# Reading a Nanobody Interface, One Mutation at a Time

A tyrosine on a target helix is the natural place to begin: four side chains of the starting binder gather around its ring. The target is a metal-binding protein from Bacillota, and the binder is a nanobody. Everything below is a model's forecast, structures and binding changes alike; none of it has been observed in an experiment.

Target sequence: MKAYLQNGNFSEIKAIDDVHCIHITQEVRDRCADNYCGFYGKNYMCPPSVGDLEYYQKLILTYQKGLIFSKIYALKNKYDHQGMVNSGLEFRDAIQKINKAAKAENRDCLFFTAGTCSICETCAILSQEPCRFPDETMPSLEASGIDVVTLSRDLGMNYNNGPNKVTYFGLVLYQD

Starting binder: EVQLVESGGGLVQAGGSLRLSCVASGITISGRVMAWYRQPPGNERDWVATIRSGKAVSADSVKGRFTVSRDNAKNTLYLQMNSLEPEDTATYYCWDHNYNIWGQGTLVTVSS

Predicted complex (target, then binder):
Amino acid sequence: MKAYLQNGNFSEIKAIDDVHCIHITQEVRDRCADNYCGFYGKNYMCPPSVGDLEYYQKLILTYQKGLIFSKIYALKNKYDHQGMVNSGLEFRDAIQKINKAAKAENRDCLFFTAGTCSICETCAILSQEPCRFPDETMPSLEASGIDVVTLSRDLGMNYNNGPNKVTYFGLVLYQD
Amino acid sequence: EVQLVESGGGLVQAGGSLRLSCVASGITISGRVMAWYRQPPGNERDWVATIRSGKAVSADSVKGRFTVSRDNAKNTLYLQMNSLEPEDTATYYCWDHNYNIWGQGTLVTVSS
């Protein structure tokens, strides 16, 4: 799995040897509705459609291992909204490509990304149709309720990387 | 066209058993993350059980009583329900994680 991540040019990659250290909380899920997701009920990878917290709590336990990874992007200043949008899109696109490559080789893995699914301009949920890209779509860390702040701290990762920067986190759970 | 069709619901006495089936068409279920949900009368849908790569997990409320399995040759997902209780009365739905599609549901009524 680690070899697939090398093409993403991630700033940090840390191993998770025990998936039980991944904590899922309602407080994290609730923050998804506050700042990042104007898409509540409008995207399959957003609440409520993304699935229940208990579903994710138990699903995680079916995997052996994980890798948490991050990428740091420079912003022009703290008001660089376009820089935040563009860096988020780049980060999700990089993970989507890695996920597609791993799945093409029949790897048993589940990717989580930062922010909502952005594959389609308009999500198929709005027309009550099945997801158009079922093998490429990924849940977000926040929508899944994953406490990335605690996980990154416990693994010695840098969550905050100083002024005029944004850091995005991703996670992959996998089986050898 | 991707479809999931549940069957096997019905009326059963408390302590009894049922097996639900979910027949998939337009997709191959092998290797997919699939789940059962249930919607009790007047309530929201609740997660029941998930199967992934031969591994099965269930909600604490049904642990030890319900078992999810799949038969890849028949392209069918199963839910074996034992020691049924009146609180298990619900419409049961089959779900595919990645397509995010639901079946039509099958009603299970457990009488006391």
């Amino acid at each position: 799995m680690k070899a697939y991540l090398q093409n993403g040019n991630f700033s940090e990659i840390k191993a998770i040897d025990d998936v039980h250290c991944i904590h899922i909380t309602q407080e994290v899920r609730d923050r998804c509705a506050d700042n990042y997701c104007g898409f509540y009920g409008k995207n399959y990878m957003c609440p409520p459609s993304v699935g229940d917290l208990e579903y994710y709590q138990k699903l995680i336990l079916t995997y052996q291992k994980g890798l948490i990874f991050s990428k740091i992007y420079a912003l022009k200043n703290k008001y660089d909204h376009q820089g935040m949008v563009n860096s988020g899109l780049e980060f999700r696109d990089a993970i989507q490509k890695i996920n597609k490559a791993a799945k093409a080789e029949n790897r048993d893995c589940l990717f989580f990304t930062a922010g909502t699914c952005s594959i389609c301009e308009t999500c198929a949920i709005l027309s009550q149709e099945p997801c158009r890209f079922p093998d490429e779509t990924m849940p977000s860390l926040e929508a899944s309720g994953i406490d990335v702040v605690t996980l990154s701290r416990d693994l010695g990762m840098n969550y905050n990387n100083g002024p005029n920067k944004v850091t995005y986190f991703g996670l992959v759970l996998y089986q050898d | 066209e991707v479809q999931l069709v549940e069957s096997g619901g019905g009326l059963v006495q408390a302590g009894g058993s049922l097996r639900l089936s979910c027949v998939a068409s337009g997709i191959t279920i092998s290797g997919r993350v699939m789940a059962w949900y249930r919607q009790p009368p007047g309530n929201e849908r609740d997660w029941v059980a998930t199967i992934r790569s031969g591994k099965a997990v269930s909600a604490d409320s049904v642990k030890g009583r319900f078992t999810v399995s799949r038969d890849n040759a028949k392209n069918t997902l199963y839910l074996q329900m034992n020691s049924l209780e009146p609180e298990d009365t619900a419409t049961y739905y089959c779900w595919d994680h990645n397509y995010n599609i639901w079946g039509q549901g099958t009603l299970v009524t457990v009488s006391s």

Residues are numbered sequentially along each chain. The tyrosine is target Y55, met by binder W47, T50, W95 and H97. Nearby, target T62, Y63 and D108 surround binder R52, while target C131 and P134 lie under the binder's CDR3 loop. Each step mutates the incumbent, the best design so far.

## 1. V33I and Y99N

Problem: In CDR1, V33 only just reaches target Y55 and L59. In CDR3, Y99 shares a backbone-to-backbone hydrogen bond with target C131 and rests against P134. V33I with Y99N would impair recognition of the target. True?

Solution: Not true; recognition is predicted to improve, and both mutations carry forward. I33 now sits firmly against L59, probably because its side chain is larger. N99 keeps P134 but loses the C131 bond, and neighboring N100 loses its bond to the S49 backbone. The pair came together, so neither mutation can claim the gain.

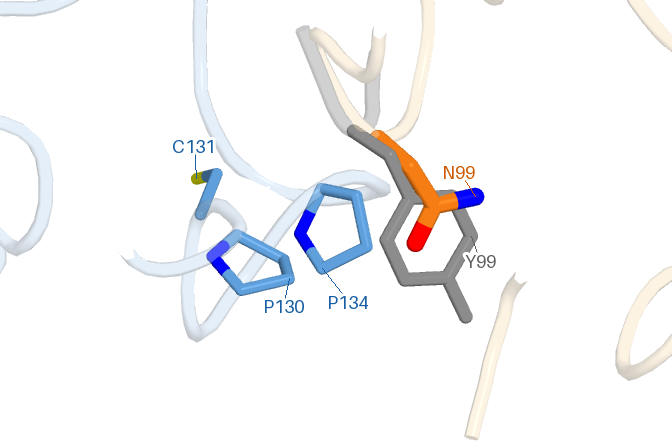
Close-up of Y99N near target P130, C131 and P134, with the old side chain gray, the new one orange and the target's residues blue. Each close-up shows one of several predicted models, with close polar atoms joined by dashes; a bond that most other predictions lack is treated as absent in the text.

## 2. R52W and H97L

Problem: R52, in CDR2, hydrogen-bonds to target T62 and its backbone, lies against T62 and Y63, and forms a salt bridge with D108. H97, in CDR3, sits against Y55. Is R52W with H97L likely to be harmful to binding?

Solution: Yes, very harmful by prediction, and the incumbent stays. The model finds no reliable placement for this variant, so new contacts can't be read. A likely reason is that tryptophan has no positive charge to offer D108.

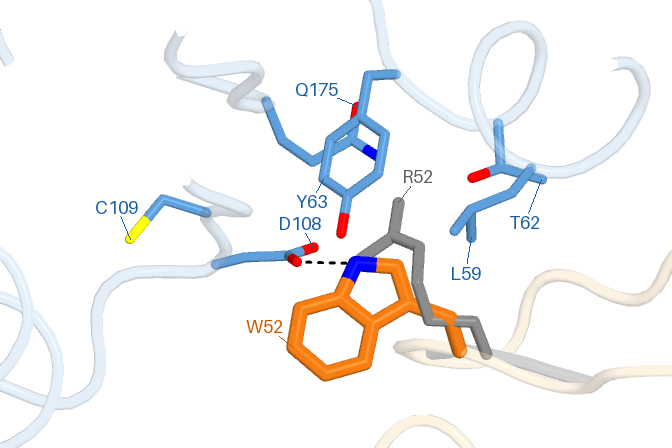
Close-up of R52W, with target T62, Y63 and D108 among the residues drawn.

## 3. V57H and N99V

Problem: V57, in CDR2, nestles against target K58 and T62. N99 touches P134. Is binding gained or reduced with V57H and N99V?

Solution: Reduced, and by a wide margin in the model's estimate; the incumbent is unchanged. Again the pose is too uncertain to interpret. Histidine is bulkier and more polar than valine, which may suit this snug spot poorly, though N99V could share the blame.

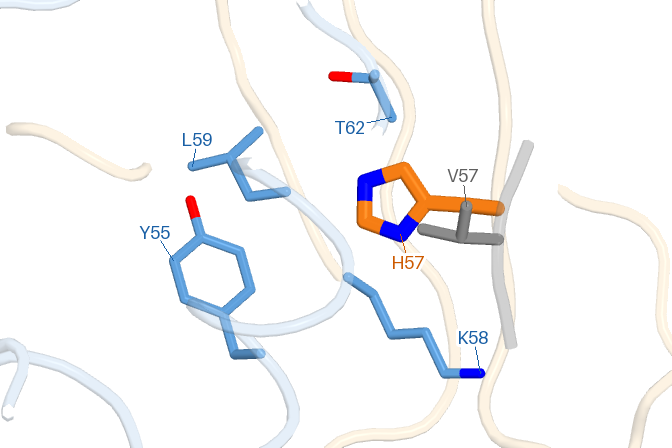
Close-up of V57H beside target Y55, K58, L59 and T62.

## 4. T50V, R52S, H97F and N99T

Problem: T50 and H97 both contact target Y55, R52 holds T62, Y63 and D108, and N99 touches P134. Rank this four-mutation variant against the incumbent: which binds the target more strongly?

Solution: The incumbent, by a large predicted margin, so nothing carries forward. No trustworthy interface emerges for the variant. Serine is too short and uncharged to replace R52's salt bridge, a plausible contributor among four simultaneous changes.

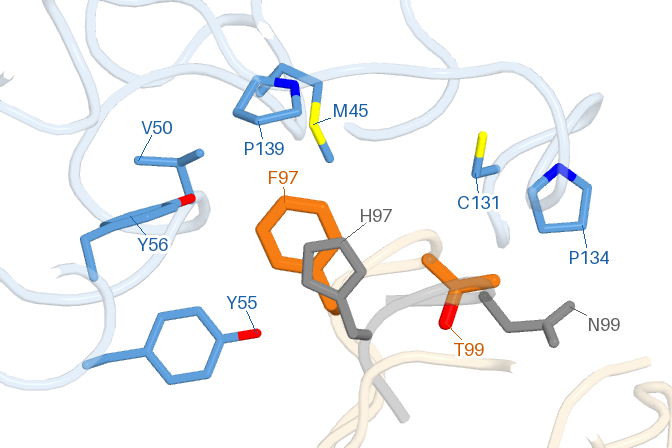
Close-up of H97F and N99T, with target Y55, Y56, C131 and P134 among the residues drawn.

## 5. R52G and K55Y

Problem: R52 has its bonds to T62 and D108. K55, also in CDR2, hydrogen-bonds to the T62 backbone and lies against T62. R52G with K55Y would impair recognition of the target. True?

Solution: Not true; predicted recognition stays about level, and the incumbent is kept. But the binder has moved. Y55 of the binder now meets target C21 and H23, bonding to the C21 backbone, while G52 merely comes near D154. The equal result therefore doesn't show that the original site tolerates losing R52 and K55.

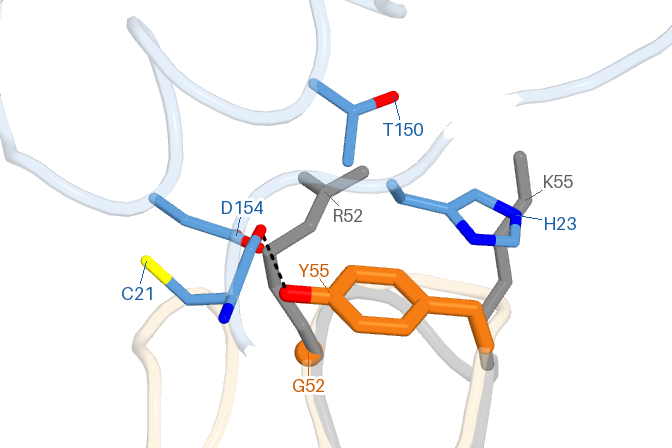
Close-up of R52G and K55Y, the old binder laid onto the new pose, with target C21, H23, T150 and D154.

## 6. R52G, K55S, H97Q and N99S

Problem: R52 and K55 both grip target T62, with R52 also pairing with D108; H97 sits against Y55, and N99 against P134. Is this set likely to be harmful to binding?

Solution: Yes, severely so by prediction; the incumbent remains. The variant has no dependable modelled pose. All four side chains become smaller or lose aromatic or charged character, so a general weakening of grip is a reasonable inference, with no single culprit.

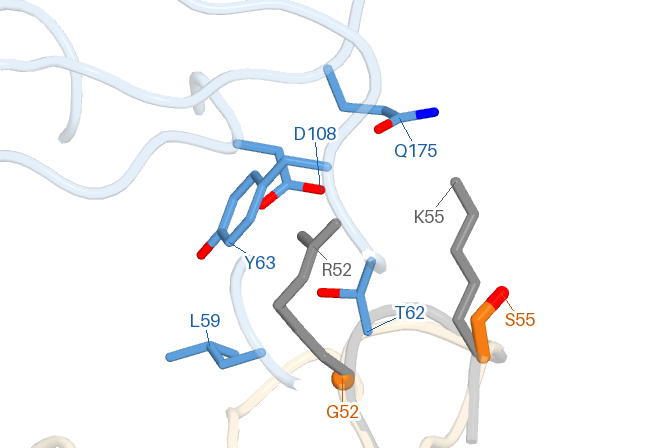
Close-up of R52G and K55S, the variant laid onto the earlier design's pose, with target L59, T62, Y63, D108 and Q175.

## 7. R52K and N100I

Problem: R52 makes its usual contacts with T62, Y63 and D108. N100, in CDR3, rests against target Y44. Is binding gained or reduced with R52K and N100I?

Solution: Reduced, the model predicts, and the incumbent stays. K52 keeps the D108 salt bridge and its contact with T62 and Y63, but loses the hydrogen bonds to T62. I100 holds nothing steadily, and N99 loses P134. Lysine matches arginine's charge but has fewer hydrogen-bonding groups, which may explain part of the drop.

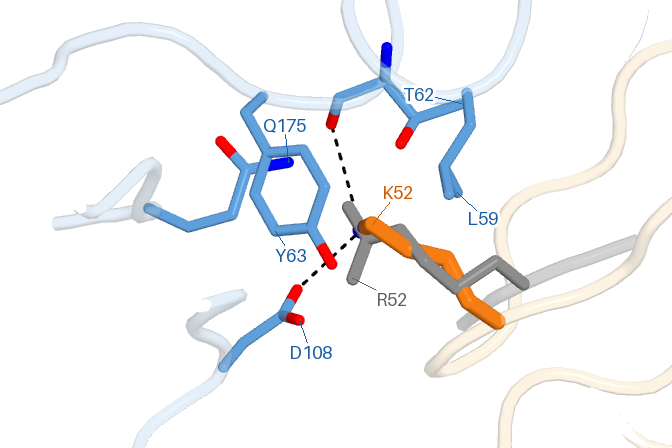
Close-up of R52K near target L59, T62, Y63, D108 and Q175.

## 8. S58N and I101L

Problem: S58, in CDR2, uses its backbone to hydrogen-bond to target K58. I101, at the end of CDR3, sits against P130. Rank S58N with I101L against the incumbent: which binds the target more strongly?

Solution: Neither; they look equivalent in the prediction, and the incumbent is retained. N58 preserves the K58 bond, as might be expected when the binder's backbone makes it. L101 loses its steady hold on P130, while R52 gains contact with L59.

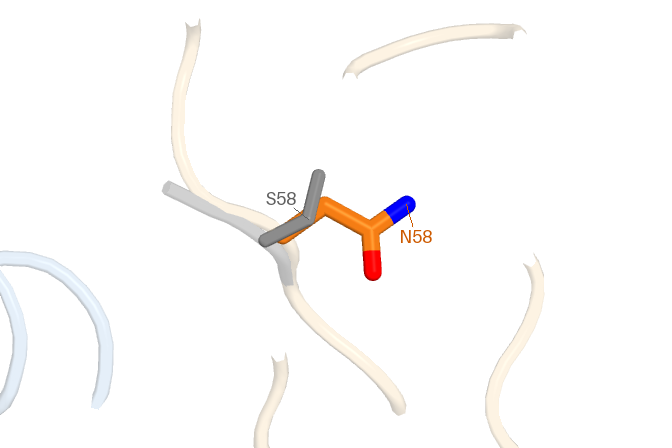
Close-up of S58N, where no target residue is close enough to be drawn.

## 9. S53Q, V57T, A59S and N98R

Problem: S53 hydrogen-bonds to target D108, and V57 fits against K58 and T62. A59 is only marginally near E54 and K58, as N98 is to P134 and D135. These four mutations would impair recognition of the target. True?

Solution: True; recognition is predicted to be badly impaired, and the incumbent stands. With no settled pose, the contacts can't say which mutation matters most. Threonine is more polar than valine, so V57T may sacrifice some greasy contact.

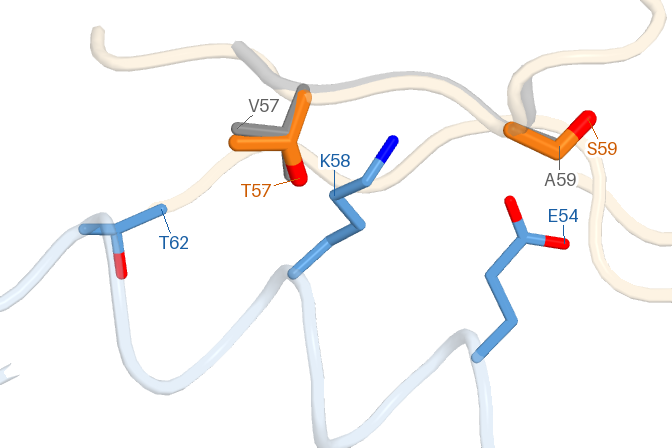
Close-up of V57T and A59S, the variant laid onto the earlier design's pose, with target E54, K58 and T62.

## 10. R52K, W95Y, N98T and I101L

Problem: R52 anchors at T62, Y63 and D108; W95, in CDR3, lies against Y55; N98 is just within reach of P134 and D135; I101 touches P130. Is this combination likely to be harmful to binding?

Solution: Yes, with a large predicted loss, so the incumbent continues. The model can't place the variant convincingly. R52K and I101L each appeared earlier in milder company, which draws some suspicion to the other two. Tyrosine's smaller aromatic surface may cover Y55 less well, but that remains an inference.

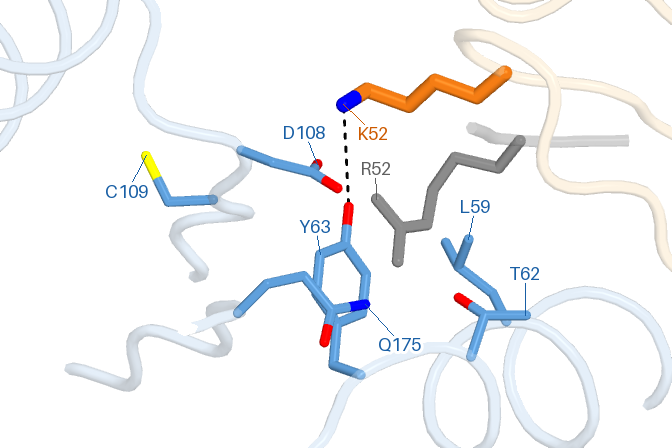
Close-up of R52K, with target T62, Y63, D108 and Q175 among the residues drawn.

## 11. R52F and N99M

Problem: R52 bonds to T62 and D108 and touches Y63; N99 lies against P134. Is binding gained or reduced with R52F and N99M?

Solution: Reduced, heavily, according to the model, and the incumbent holds. No firm pose is available to inspect. Phenylalanine can neither pair with D108's charge nor hydrogen-bond to T62 through its side chain, a likely handicap.

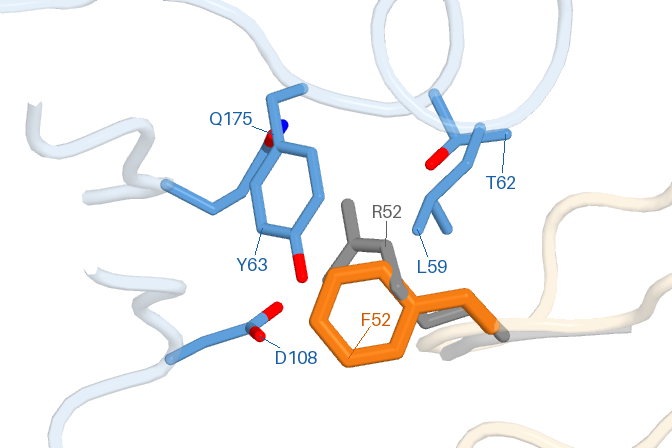
Close-up of R52F, the variant laid onto the earlier design's pose, with target L59, T62, Y63, D108 and Q175.

## 12. G31K, R32N, S53R and N99T

Problem: In CDR1, G31 has no steady contact, while R32 forms a salt bridge with target D135. S53 hydrogen-bonds to D108, and N99 touches P134. Rank this variant against the incumbent: which binds the target more strongly?

Solution: The variant appears stronger by prediction, and all four mutations carry forward. N32 gives up the D135 bridge and K31 only grazes N106. R53, however, bridges to D108 and bonds to N106, while T99 keeps P134 and regains the backbone bond to C131. Arginine's positive charge beside D108 is a plausible source of the gain, but the four aren't separated.

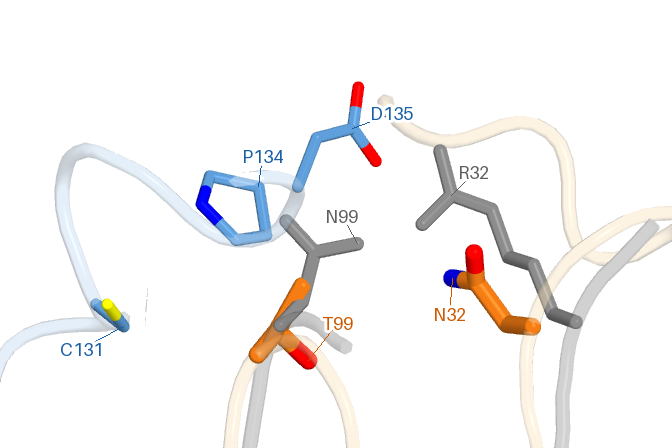
Close-up of R32N and N99T near target C131, P134 and D135.

## 13. R52Y and S58I

Problem: R52 still holds T62, Y63 and D108, now alongside R53. S58 bonds to target K58 through its backbone. R52Y with S58I would impair recognition of the target. True?

Solution: True, and strongly so in the prediction; the incumbent is kept. The placement is too doubtful to read. Tyrosine is polar but carries no positive charge for D108, so R53 may not compensate for losing R52.

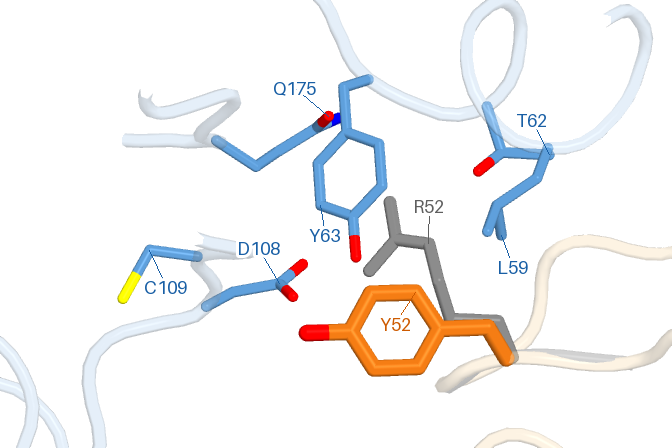
Close-up of R52Y, the variant laid onto the earlier design's pose, with target T62, Y63 and D108 among the residues drawn.

## 14. R52L, K55Y, N98D and I101T

Problem: R52 grips T62, Y63 and D108. K55 bonds to the T62 backbone and to target Q175. N98 sits against P134, and I101 against P130. Are these mutations likely to be harmful to binding?

Solution: Yes, predicted to be highly harmful, so the incumbent stays. No credible interface is modelled. Two positive side chains vanish and a negative one appears, a poor trade near acidic D108 and D135, though the share of each mutation is unknown.

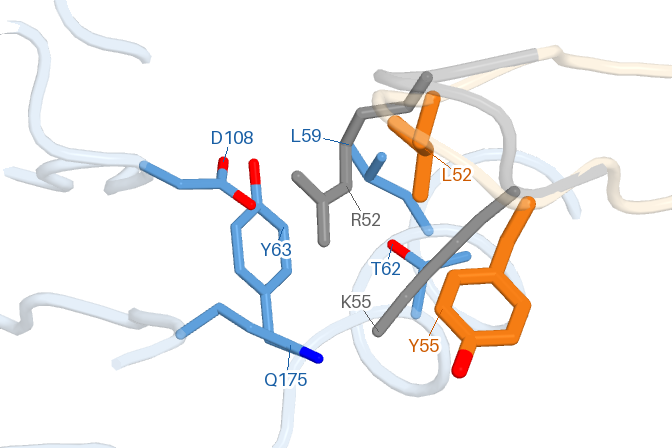
Close-up of R52L and K55Y, the variant laid onto the earlier design's pose, with target L59, T62, Y63, D108 and Q175.

## 15. I33T and K55T

Problem: I33 rests against target Y55 and L59, and K55 bonds to the T62 backbone and Q175. Is binding gained or reduced with I33T and K55T?

Solution: Reduced, by the model's reckoning, and the incumbent remains. T33 is left with only marginal contact. T55 still touches T62 but makes neither hydrogen bond. Elsewhere, R53 loses N106 and N98 loses P134. Threonine is smaller than isoleucine and shorter than lysine, consistent with weaker contact at both positions.

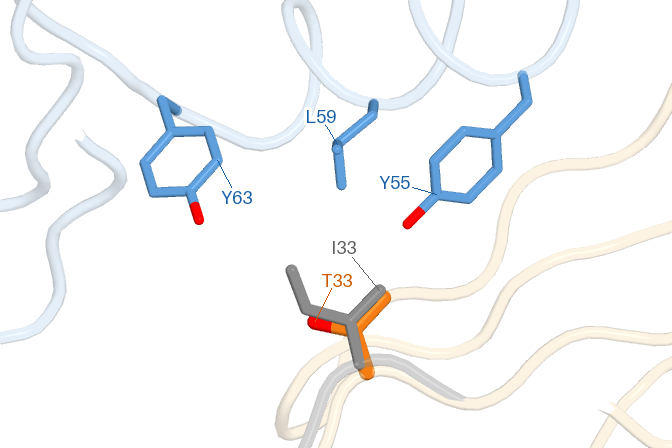
Close-up of I33T near target Y55, L59 and Y63.

## 16. A35V, T50K, R52F and T99N

Problem: A35, in CDR1, is barely in range of Y55, which T50 contacts directly. R52 holds T62, Y63 and D108; T99 bonds to C131's backbone and touches P134. Rank this variant against the incumbent: which binds the target more strongly?

Solution: The incumbent, by a large predicted margin; none of the four is adopted. The variant's pose can't be trusted. N99 served in an earlier incumbent, so T99N alone seems an unlikely explanation. R52F again removes the charge facing D108, a more plausible one.

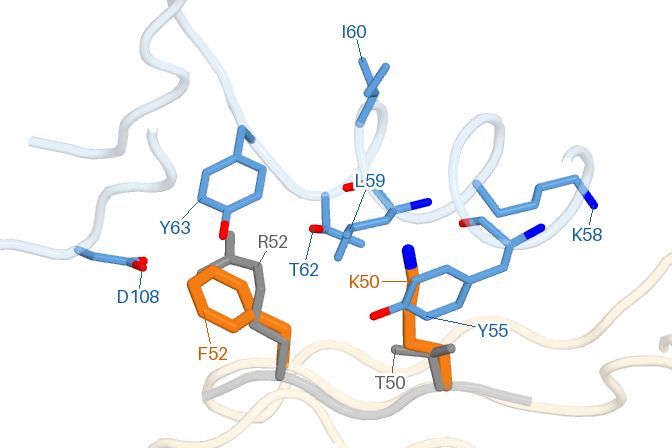
Close-up of T50K and R52F, the variant laid onto the earlier design's pose, with target Y55, K58, T62, Y63 and D108 among the residues drawn.

## The design that stands

The overall best is the design from step 12, carrying G31K, R32N, V33I, S53R and Y99T relative to the start. It is predicted to bind far more strongly than the starting binder.

Final binder: EVQLVESGGGLVQAGGSLRLSCVASGITISKNIMAWYRQPPGNERDWVATIRRGKAVSADSVKGRFTVSRDNAKNTLYLQMNSLEPEDTATYYCWDHNTNIWGQGTLVTVSS

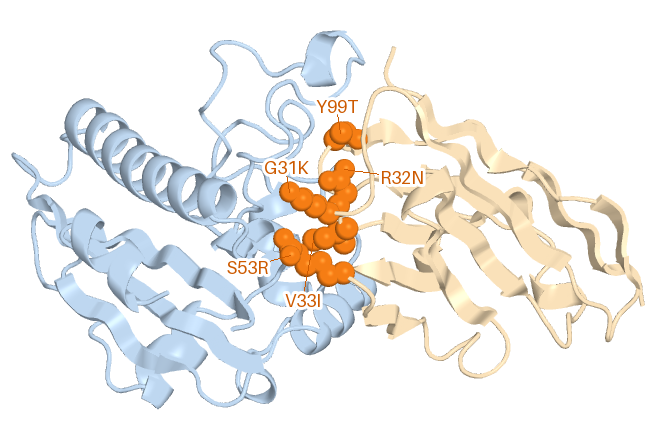
The whole final complex, with the target pale blue, the binder pale orange and the side chains that differ from the start shown as orange spheres.

## What this target wants from a binder

The predictions favor arginine at binder position 52, where it serves T62, Y63 and D108 together. No replacement improved on it, whether aromatic, greasy, small or even lysine, though each came with other mutations. The one that held level did so in a different pose. Arginine at 53 looks like a useful second partner for D108, though it arrived in a group.

Around Y55 and L59, the favored surface is isoleucine at 33 with W95 and H97 kept aromatic. At 57, valine seems preferable to the more polar histidine or threonine. K55 is worth keeping for its reach to T62 and Q175. These lessons also come from combined changes, so they are leads rather than rules.

Position 99 is less clear. Asparagine and threonine both appear in improved designs, but threonine also appears in a failed group. Position 58 accepts asparagine while its backbone bond to K58 survives. Above all, the predictions advise against stripping positive charge from the D108 side or trading snug, greasy contacts for small polar ones.